Biochemist: The target is a bacterial carrier domain-containing protein, with this sequence: MIRRFVESHMVALEDHPGLGDQDNFFERGFVDSLFATQLIAFLESRLGIVVTDEDLDVANFCSIARVAEFVGRKKSV

The starting antibody Fv, numbered sequentially along each chain, is: VH: QVQLKESGPGLVAPSQSLSITCTVSGLKIKNAIFNWVRQPPGKGLEWLGMIDFYGKKYYNSTLKSRLSISKDNSKSQIFLKMNSLQTIDDARYYCVRADMASFQFDYWGQGTLVTVSA VL: QAVVTQESALTTSPGETVTLTCRSSTGAVTEDNGPNWVQEKPDHLFTGLIGARGKKNPGVPARFSGSLIGDKAALTITGAQTEDEAIYFCALLYSNVWVFGGGTKLTVL

Predicted starting complex, target first:
């Protein structure tokens, strides 16, 4: 689910390398700057997660692995 | 309390370069996008450029050849350099934060006035 | 080279609902344009009101709301107050480049 969402918002490249779980998709330029806003909206609406001000650290959202870890933390309570 | 404070030269001679420093207190700059915006006297707002979480930069397409934006996360500072100033560049220059969650231009500095005169 | 167009001026009265609009020269405004609204008051006091997807900061009064109406972004002030007299700018994102509208001067009489 997370991988599909990220992949659907990646910038178009002819020879796009595969998106690895640990790839920092902001730093690598795979997504644009608005994507953080779109990702947070997705997590709230589809996964029912409440994203608080304390959660707003780019380290939580910068790769598939980081997003999955964040989702796991928010749902395990 | 979050504050953004621009510090610039005030006066710049024609054809010279402008350097402005935005010093941020009350938050970490690594988690937000920072914008430079200017307002010429009696006119509206013009977006100059932005720098994102990992230092990627985007510029106003008509000005990009004259602009350079950088930042230093450890000093909580964002920098604007603009080359080849002319009187059309007279403006108040603002440092503006955009948050991650909504991309809202939520915190504005007071701005620094830059006048280009001989 | 997108142009963002706003009403130059609007007049309303305290308690009335007023809607400011933001039009793109490239077509209908969508959420991909991240419509943003900013208020300017005297002494160059700028306040961000509305971010992308109509989101507000906690300190922004409830009477302000952002939406898409038809082809435009809209800022609605439900029950305008005299302190809402200001200049309102919208900004739209185009492929990581922001463009501000010319601003709407709102008068509250």
């Amino acid at each position: 689910m997370i991988r599909r969402f990220v992949e659907s918002h990646m910038v178009a490249l002819e020879d796009h390398p595969g998106l690895g779980d640990q790839d920092n998709f902001f730093e690598r330029g795979f997504v644009d700057s608005l994507f953080a806003t779109q990702l947070i909206a997705f997590l709230e609406s589809r996964l029912g997660i409440v994203v608080t001000d304390e959660d707003l650290d780019v380290a939580n959202f910068c790769s598939i692995a980081r997003v999955a870890e964040f989702v796991g933390r928010k749902k395990s309570v | 309390q979050v504050q953004l404070k621009e510090s610039g030269p005030g006066l710049v001679a024609p054809s010279q370069s402008l350097s402005i420093t935005c010093t941020v207190s009350g938050l970490k700059i690594k988690n937000a996008i920072f914008n430079w915006v200017r307002q010429p006297p009696g006119k509206g707002l013009e977006w100059l450029g932005m720098i994102d979480f990992y230092g990627k930069k985007y510029y106003n397409s008509t000005l990009k050849s004259r602009l350079s934006i950088s930042k230093d996360n450890s000093k909580s500072q964002i920098f604007l350099k603009m080359n080849s100033l002319q009187t059309i560049d007279d403006a108040r220059y603002y440092c503006v934060r955009a948050d991650m969650a909504s991309f809202q231009f939520d915190y504005w500095g007071q701005g620094t006035l830059v006048t280009v005169s001989a | 080279q997108a142009v963002v167009t706003q009403e130059s001026a609007l007049t309303t009265s305290p308690g009335e609902t007023v809607t400011l609009t933001c039009r793109s020269s490239t077509g209908a405004v969508t959420e991909d344009n991240g419509p943003n609204w900013v208020q300017e008051k005297p002494d160059h006091l700028f306040t961000g009101l509305i971010g992308a997807r109509g989101k507000k900061n906690p300190g922004v009064p409830a009477r302000f709301s952002g939406s898409l109406i038809g082809d435009k972004a809209a800022l609605t002030i439900t029950g305008a107050q005299t302190e809402d007299e200001a200049i309102y700018f919208c900004a739209l994102l185009y492929s990581n480049v922001w463009v501000f509208g010319g601003g709407t001067k709102l008068t509250v009489l």

Structural biologist: All structures and binding changes here are computed predictions, with no measurement to confirm them.

Biochemist: Say whether VH I33E + VH S102D + VL D32Y + VL N96F raises binding.

Structural biologist: It doesn't; predicted binding falls. In CDR-L3, VL F96 rests against target V11 and D32 but loses asparagine's hydrogen bond to the target S33 backbone. VL Y32 gives up a hydrogen bond to target Q38, while both new VH acids only graze the target. The lost bonds may matter, but no substitution is isolated.

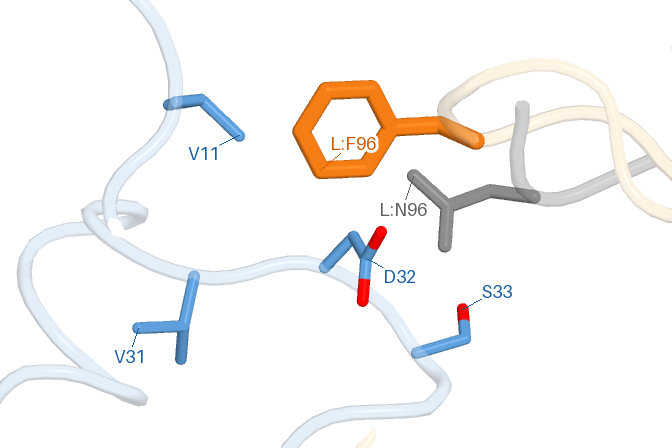
VL N96F near target V11, D32 and S33, with the old side chain gray, the new one orange and target residues blue. These views use one predicted model apiece and draw its polar contacts as dashes; the text follows the consensus of the predictions, so the two can differ.

Biochemist: Does VH Y54H strengthen binding?

Structural biologist: No, modelled binding gets weaker. This CDR-H2 tyrosine hydrogen-bonds to target N24 and lies against N24, F26, E27 and V58. Histidine keeps only F26, so its smaller ring probably covers too little of the patch.

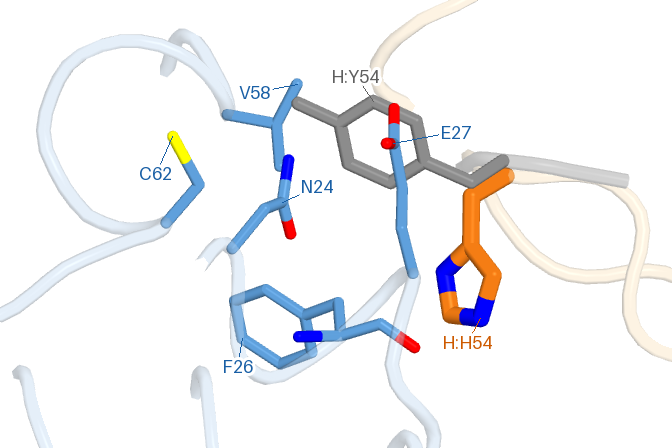
VH Y54H with target N24, F26, E27 and V58.

Biochemist: Does VH I33L + VL D32R improve binding, or is it a liability?

Structural biologist: It's a predicted liability. VH L33, like isoleucine, only brushes target S33. In CDR-L1, VL R32 loses the bond to target Q38 and gains no firm contact. VH F103 also slips off target L34, and VL N96 loses its bond to target S33.

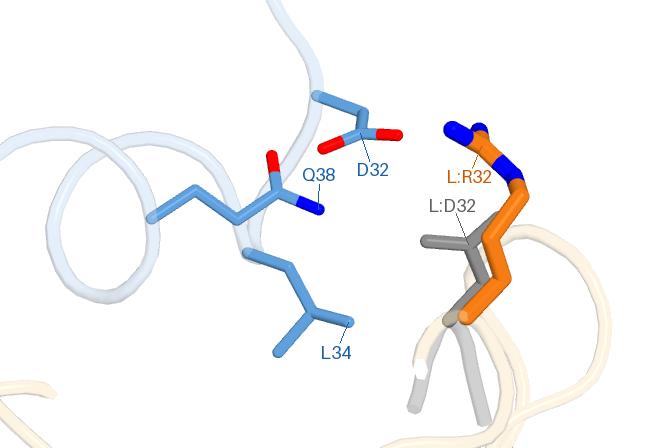
VL D32R with target D32, L34 and Q38.

Biochemist: If we introduced VH N31E, should we expect improvement?

Structural biologist: No, expect a decline. This CDR-H1 asparagine sits against target D57 and hydrogen-bonds to the target V58 backbone. Glutamate loses that bond and puts a negative charge beside D57, which probably repels it.

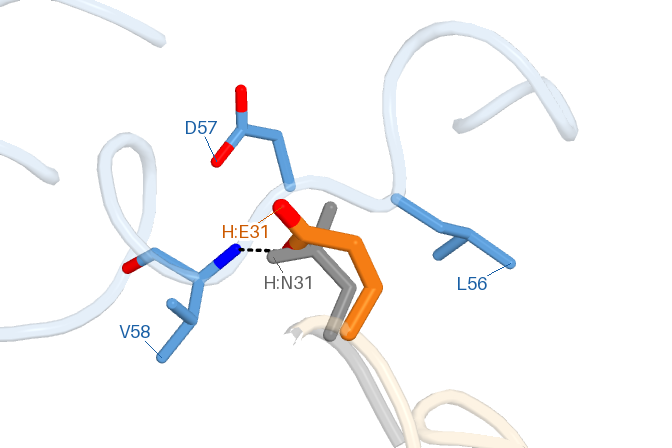
VH N31E with target L56, D57 and V58.

Biochemist: Is it correct that VH D52N + VH Y54R outperforms the working design?

Structural biologist: No, it is predicted to underperform badly. VH D52 has no stable target contact to lose, so removing the VH Y54 ring is the likelier cause. The candidate yields no reliable bound structure, however, so contacts cannot settle it.

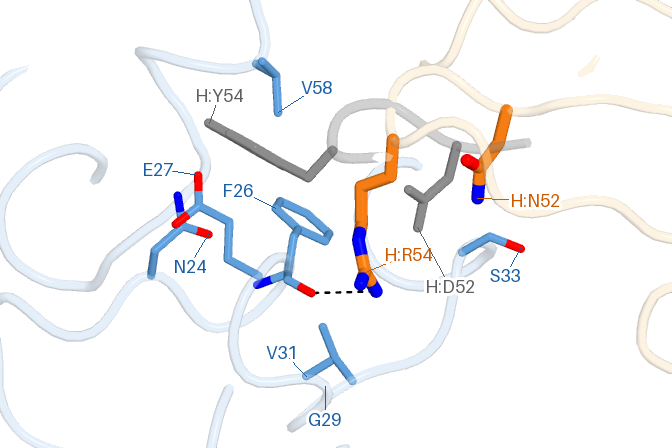
VH Y54R and VH D52N with target N24, F26, E27 and S33.

Biochemist: Say whether VH F53M + VL K55R raises binding.

Structural biologist: It doesn't; computed binding drops. VH F53 in CDR-H2 fits against target F26, A36 and V58, whereas methionine reaches only V58. VL R55 in CDR-L2 gains a salt bridge to target E44, apparently too little to offset the lost hydrophobic packing.

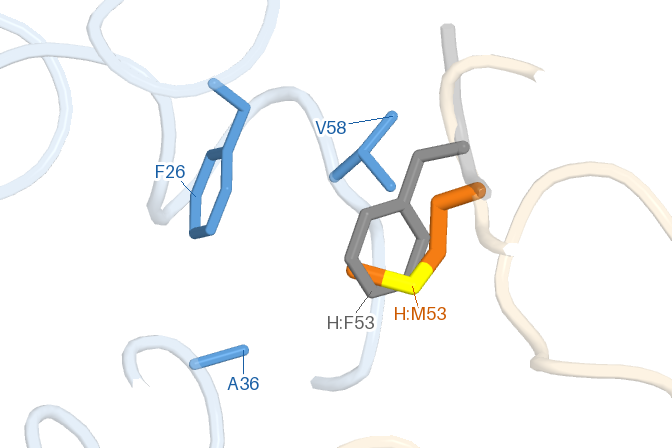
VH F53M with target F26, A36 and V58.

Biochemist: Does VH D52K + VH Y54R + VH S102M + VL N96W strengthen binding?

Structural biologist: No, predicted binding is far weaker. The candidate removes both the VH Y54 ring and the VL N96 amide that bonds to target S33. Again the model cannot place the antibody with confidence, so the cause stays uncertain.

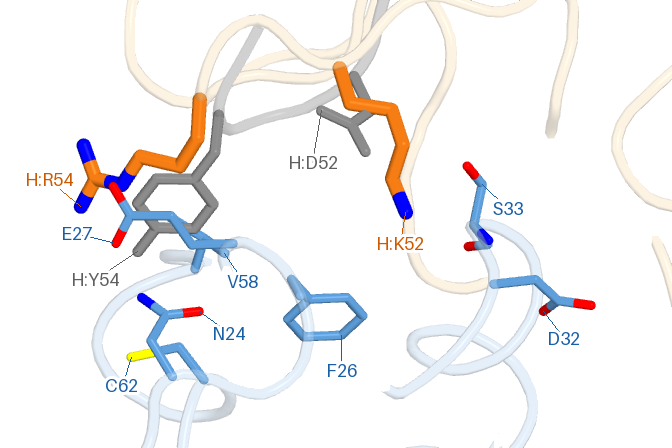
VH Y54R and VH D52K, laid onto the earlier design's pose, with target N24, F26, E27 and S33.

Biochemist: Is VH Y54W an improvement or a liability?

Structural biologist: A liability, by prediction. Tryptophan keeps tyrosine's packing partners and adds target C62, but loses the hydrogen bond to target N24. A larger ring is not enough; tyrosine's shape or hydroxyl may suit this patch better.

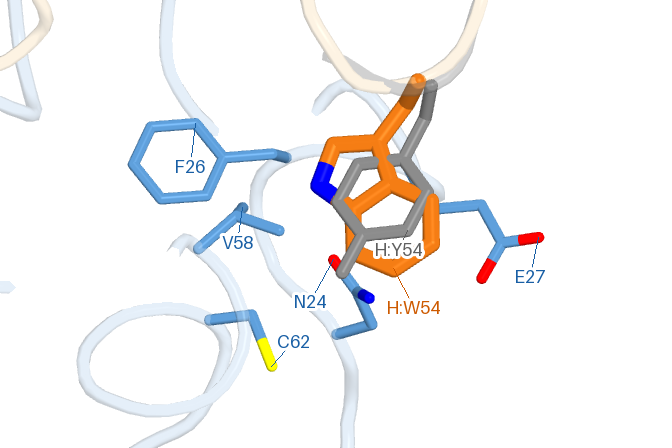
VH Y54W with target N24, F26, E27, V58 and C62.

Biochemist: Should we expect improvement from VH D52Q + VL A28V?

Structural biologist: Yes, improvement is expected, and this becomes the working design. Longer than aspartate and neutral, VH Q52 in CDR-H2 hydrogen-bonds to the target S33 backbone. VH Y58 and A101 gain packing on target S33 and I40 respectively, although VH Y54 loses several contacts, including its bond to target N24. Neither residue at VL 28 holds a target contact, so glutamine is the likelier contributor, though it is not tested alone.

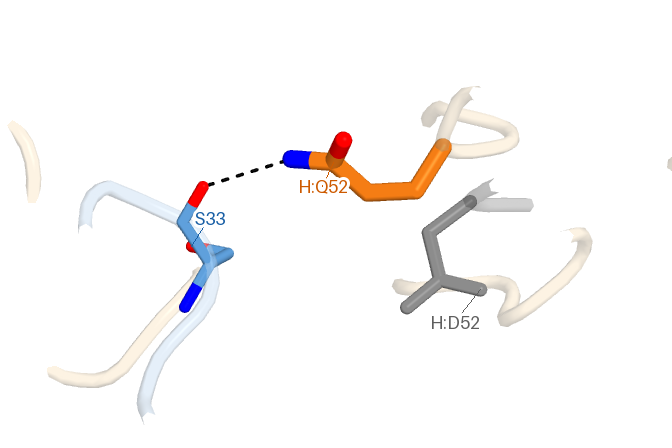
VH D52Q with target S33.

Biochemist: Would it be correct to say VH D99H outperforms that design?

Structural biologist: Yes, it does in the prediction, and it is carried forward. The CDR-H3 aspartate has no lasting target contact, whereas histidine hydrogen-bonds to target D53. Removing a negative charge near an acidic stretch may also help. The gain comes despite VH M100 losing a backbone bond to target T37 and its contact with F61.

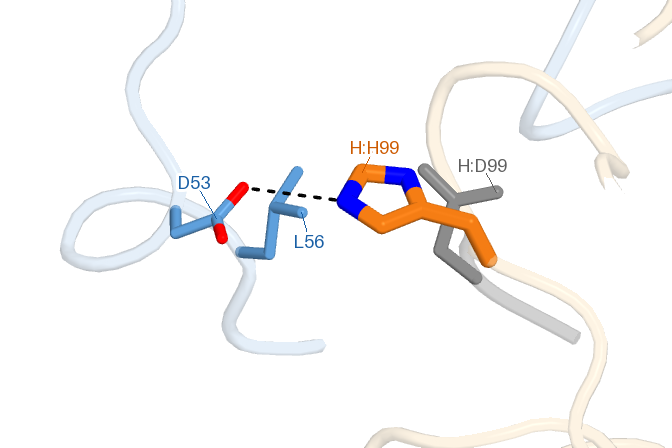
VH D99H with target D53 and L56.

Biochemist: Say whether VH A101L + VH F103M + VL A52I + VL L93H raises binding.

Structural biologist: It doesn't; it lowers predicted binding. In CDR-H3, VH L101 gains a backbone bond to target T37 but leaves L56, while VH M103 keeps target L34. VL I52 adds packing on target L34 and T37, and VL H93 bonds to target S33. Elsewhere, VH Q52 loses its bond to target S33 and VH Y54 leaves target F26. With gains and losses mixed, the contacts give no clear explanation.

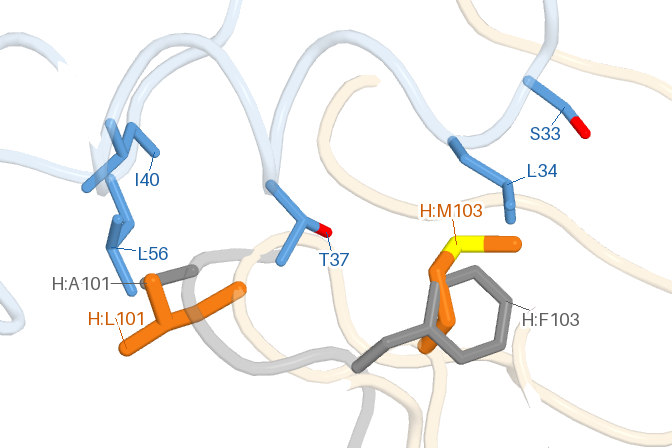
VH A101L and VH F103M with target L34, T37, I40 and L56.

Biochemist: Does VH K56N + VL D32N + VL L93N + VL N96D strengthen binding?

Structural biologist: Yes, modelled binding strengthens, and all four join the working design. VH N56 in CDR-H2 hydrogen-bonds to the target F26 backbone, where lysine has no stable contact. VL D96 keeps both backbone and side-chain bonds to target S33, despite the like charge of nearby target D32. VL N93 still rests on target L34, and VL N32 remains peripheral. The new backbone bond may help, but the credit cannot be divided, and the bonds from VH Q52 and H99 disappear.

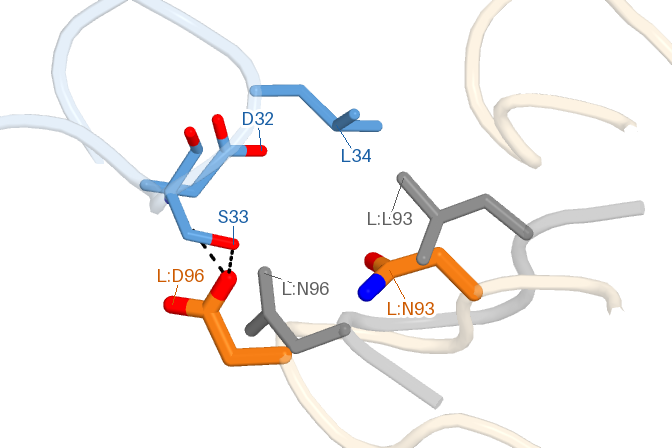
VL N96D and VL L93N with target D32, S33 and L34.

Biochemist: Does VH N31L improve binding, or is it a liability?

Structural biologist: It's a computed liability. Leucine touches target V58 but cannot hydrogen-bond to its backbone, and it leaves target D57. Since glutamate also loses that bond and fares worse, the amide's ability to donate a hydrogen bond probably matters.

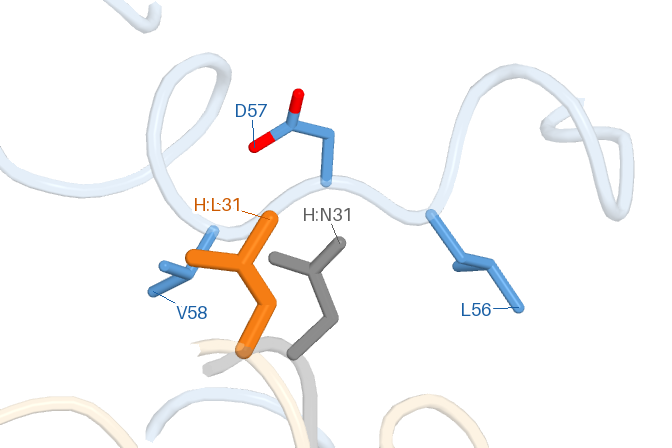
VH N31L with target L56, D57 and V58.

Biochemist: If we introduced VH M100F, should we expect improvement?

Structural biologist: No, expect a steep decline. This CDR-H3 methionine nestles among target I40, L56, D57, V58 and F61, while its backbone bonds to target T37. Phenylalanine trades I40 for A36 and loses those bonds, and VH N31 loses its hold on target D57 and V58. The rigid ring probably fits poorly where a flexible chain can adapt.

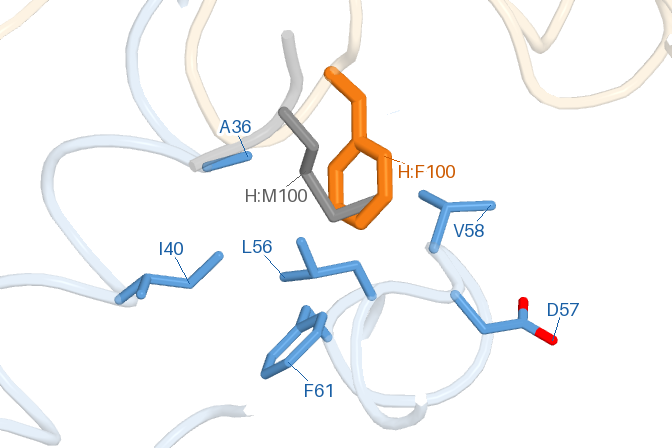
VH M100F with target A36, I40, L56, V58 and F61.

Biochemist: Is it correct that VH Q52E + VH N56K + VH M100F + VL R53T outperforms the working design?

Structural biologist: No, it is predicted to underperform. VH F100 keeps target I40 this time but again lacks the T37 bonds. VH K56 gives up the bond to target F26, VL T53 loses arginine's packing on target A41, and VH E52 only skims the surface. Phenylalanine is a likely culprit, given its result alone.

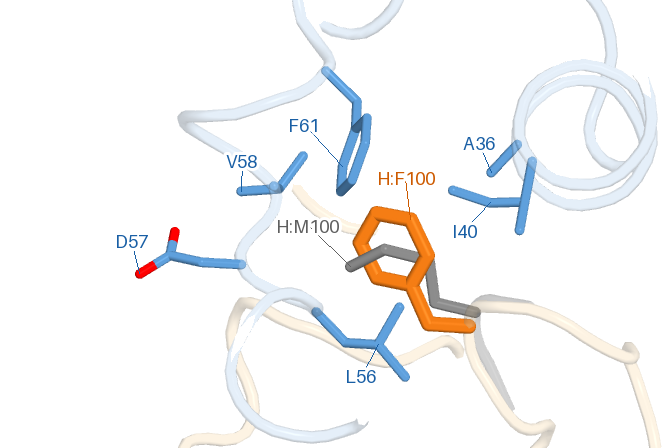
VH M100F with target A36, I40, L56, V58 and F61.

Biochemist: Which design is best overall?

Structural biologist: The one carrying VH D52Q + VH K56N + VH D99H + VL A28V + VL D32N + VL L93N + VL N96D. It is predicted to bind far better than the start, with a confidently modelled interface.

Its sequence is: VH: QVQLKESGPGLVAPSQSLSITCTVSGLKIKNAIFNWVRQPPGKGLEWLGMIQFYGNKYYNSTLKSRLSISKDNSKSQIFLKMNSLQTIDDARYYCVRAHMASFQFDYWGQGTLVTVSA VL: QAVVTQESALTTSPGETVTLTCRSSTGVVTENNGPNWVQEKPDHLFTGLIGARGKKNPGVPARFSGSLIGDKAALTITGAQTEDEAIYFCALNYSDVWVFGGGTKLTVL

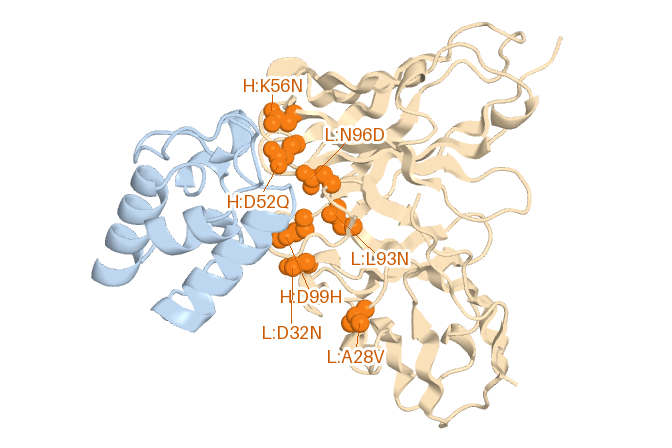
The whole final complex, with the target pale blue, the binder pale orange and side chains that differ from the start as orange spheres.

Biochemist: What does this target want from a binder?

Structural biologist: The predictions favor a flexible methionine at VH 100, among target I40, L56, V58 and F61, with its backbone bonded to T37. They favor phenylalanine at VH 53 and tyrosine at VH 54 over the patch around target F26 and V58, while VH F103 and VL W98 cover target L34.

Around that core, short polar side chains engage the target's backbone: VH N31 at V58, VH N56 at F26, and VL N96 or D96 at S33. Histidine is preferred to aspartate at VH 99, and glutamine at VH 52 has support in combination.

The predictions argue against phenylalanine at VH 100, glutamate or leucine at VH 31, and histidine or tryptophan at VH 54. Arginine at VH 54 and aromatics at VL 96 also fare poorly, though they appear only alongside other substitutions.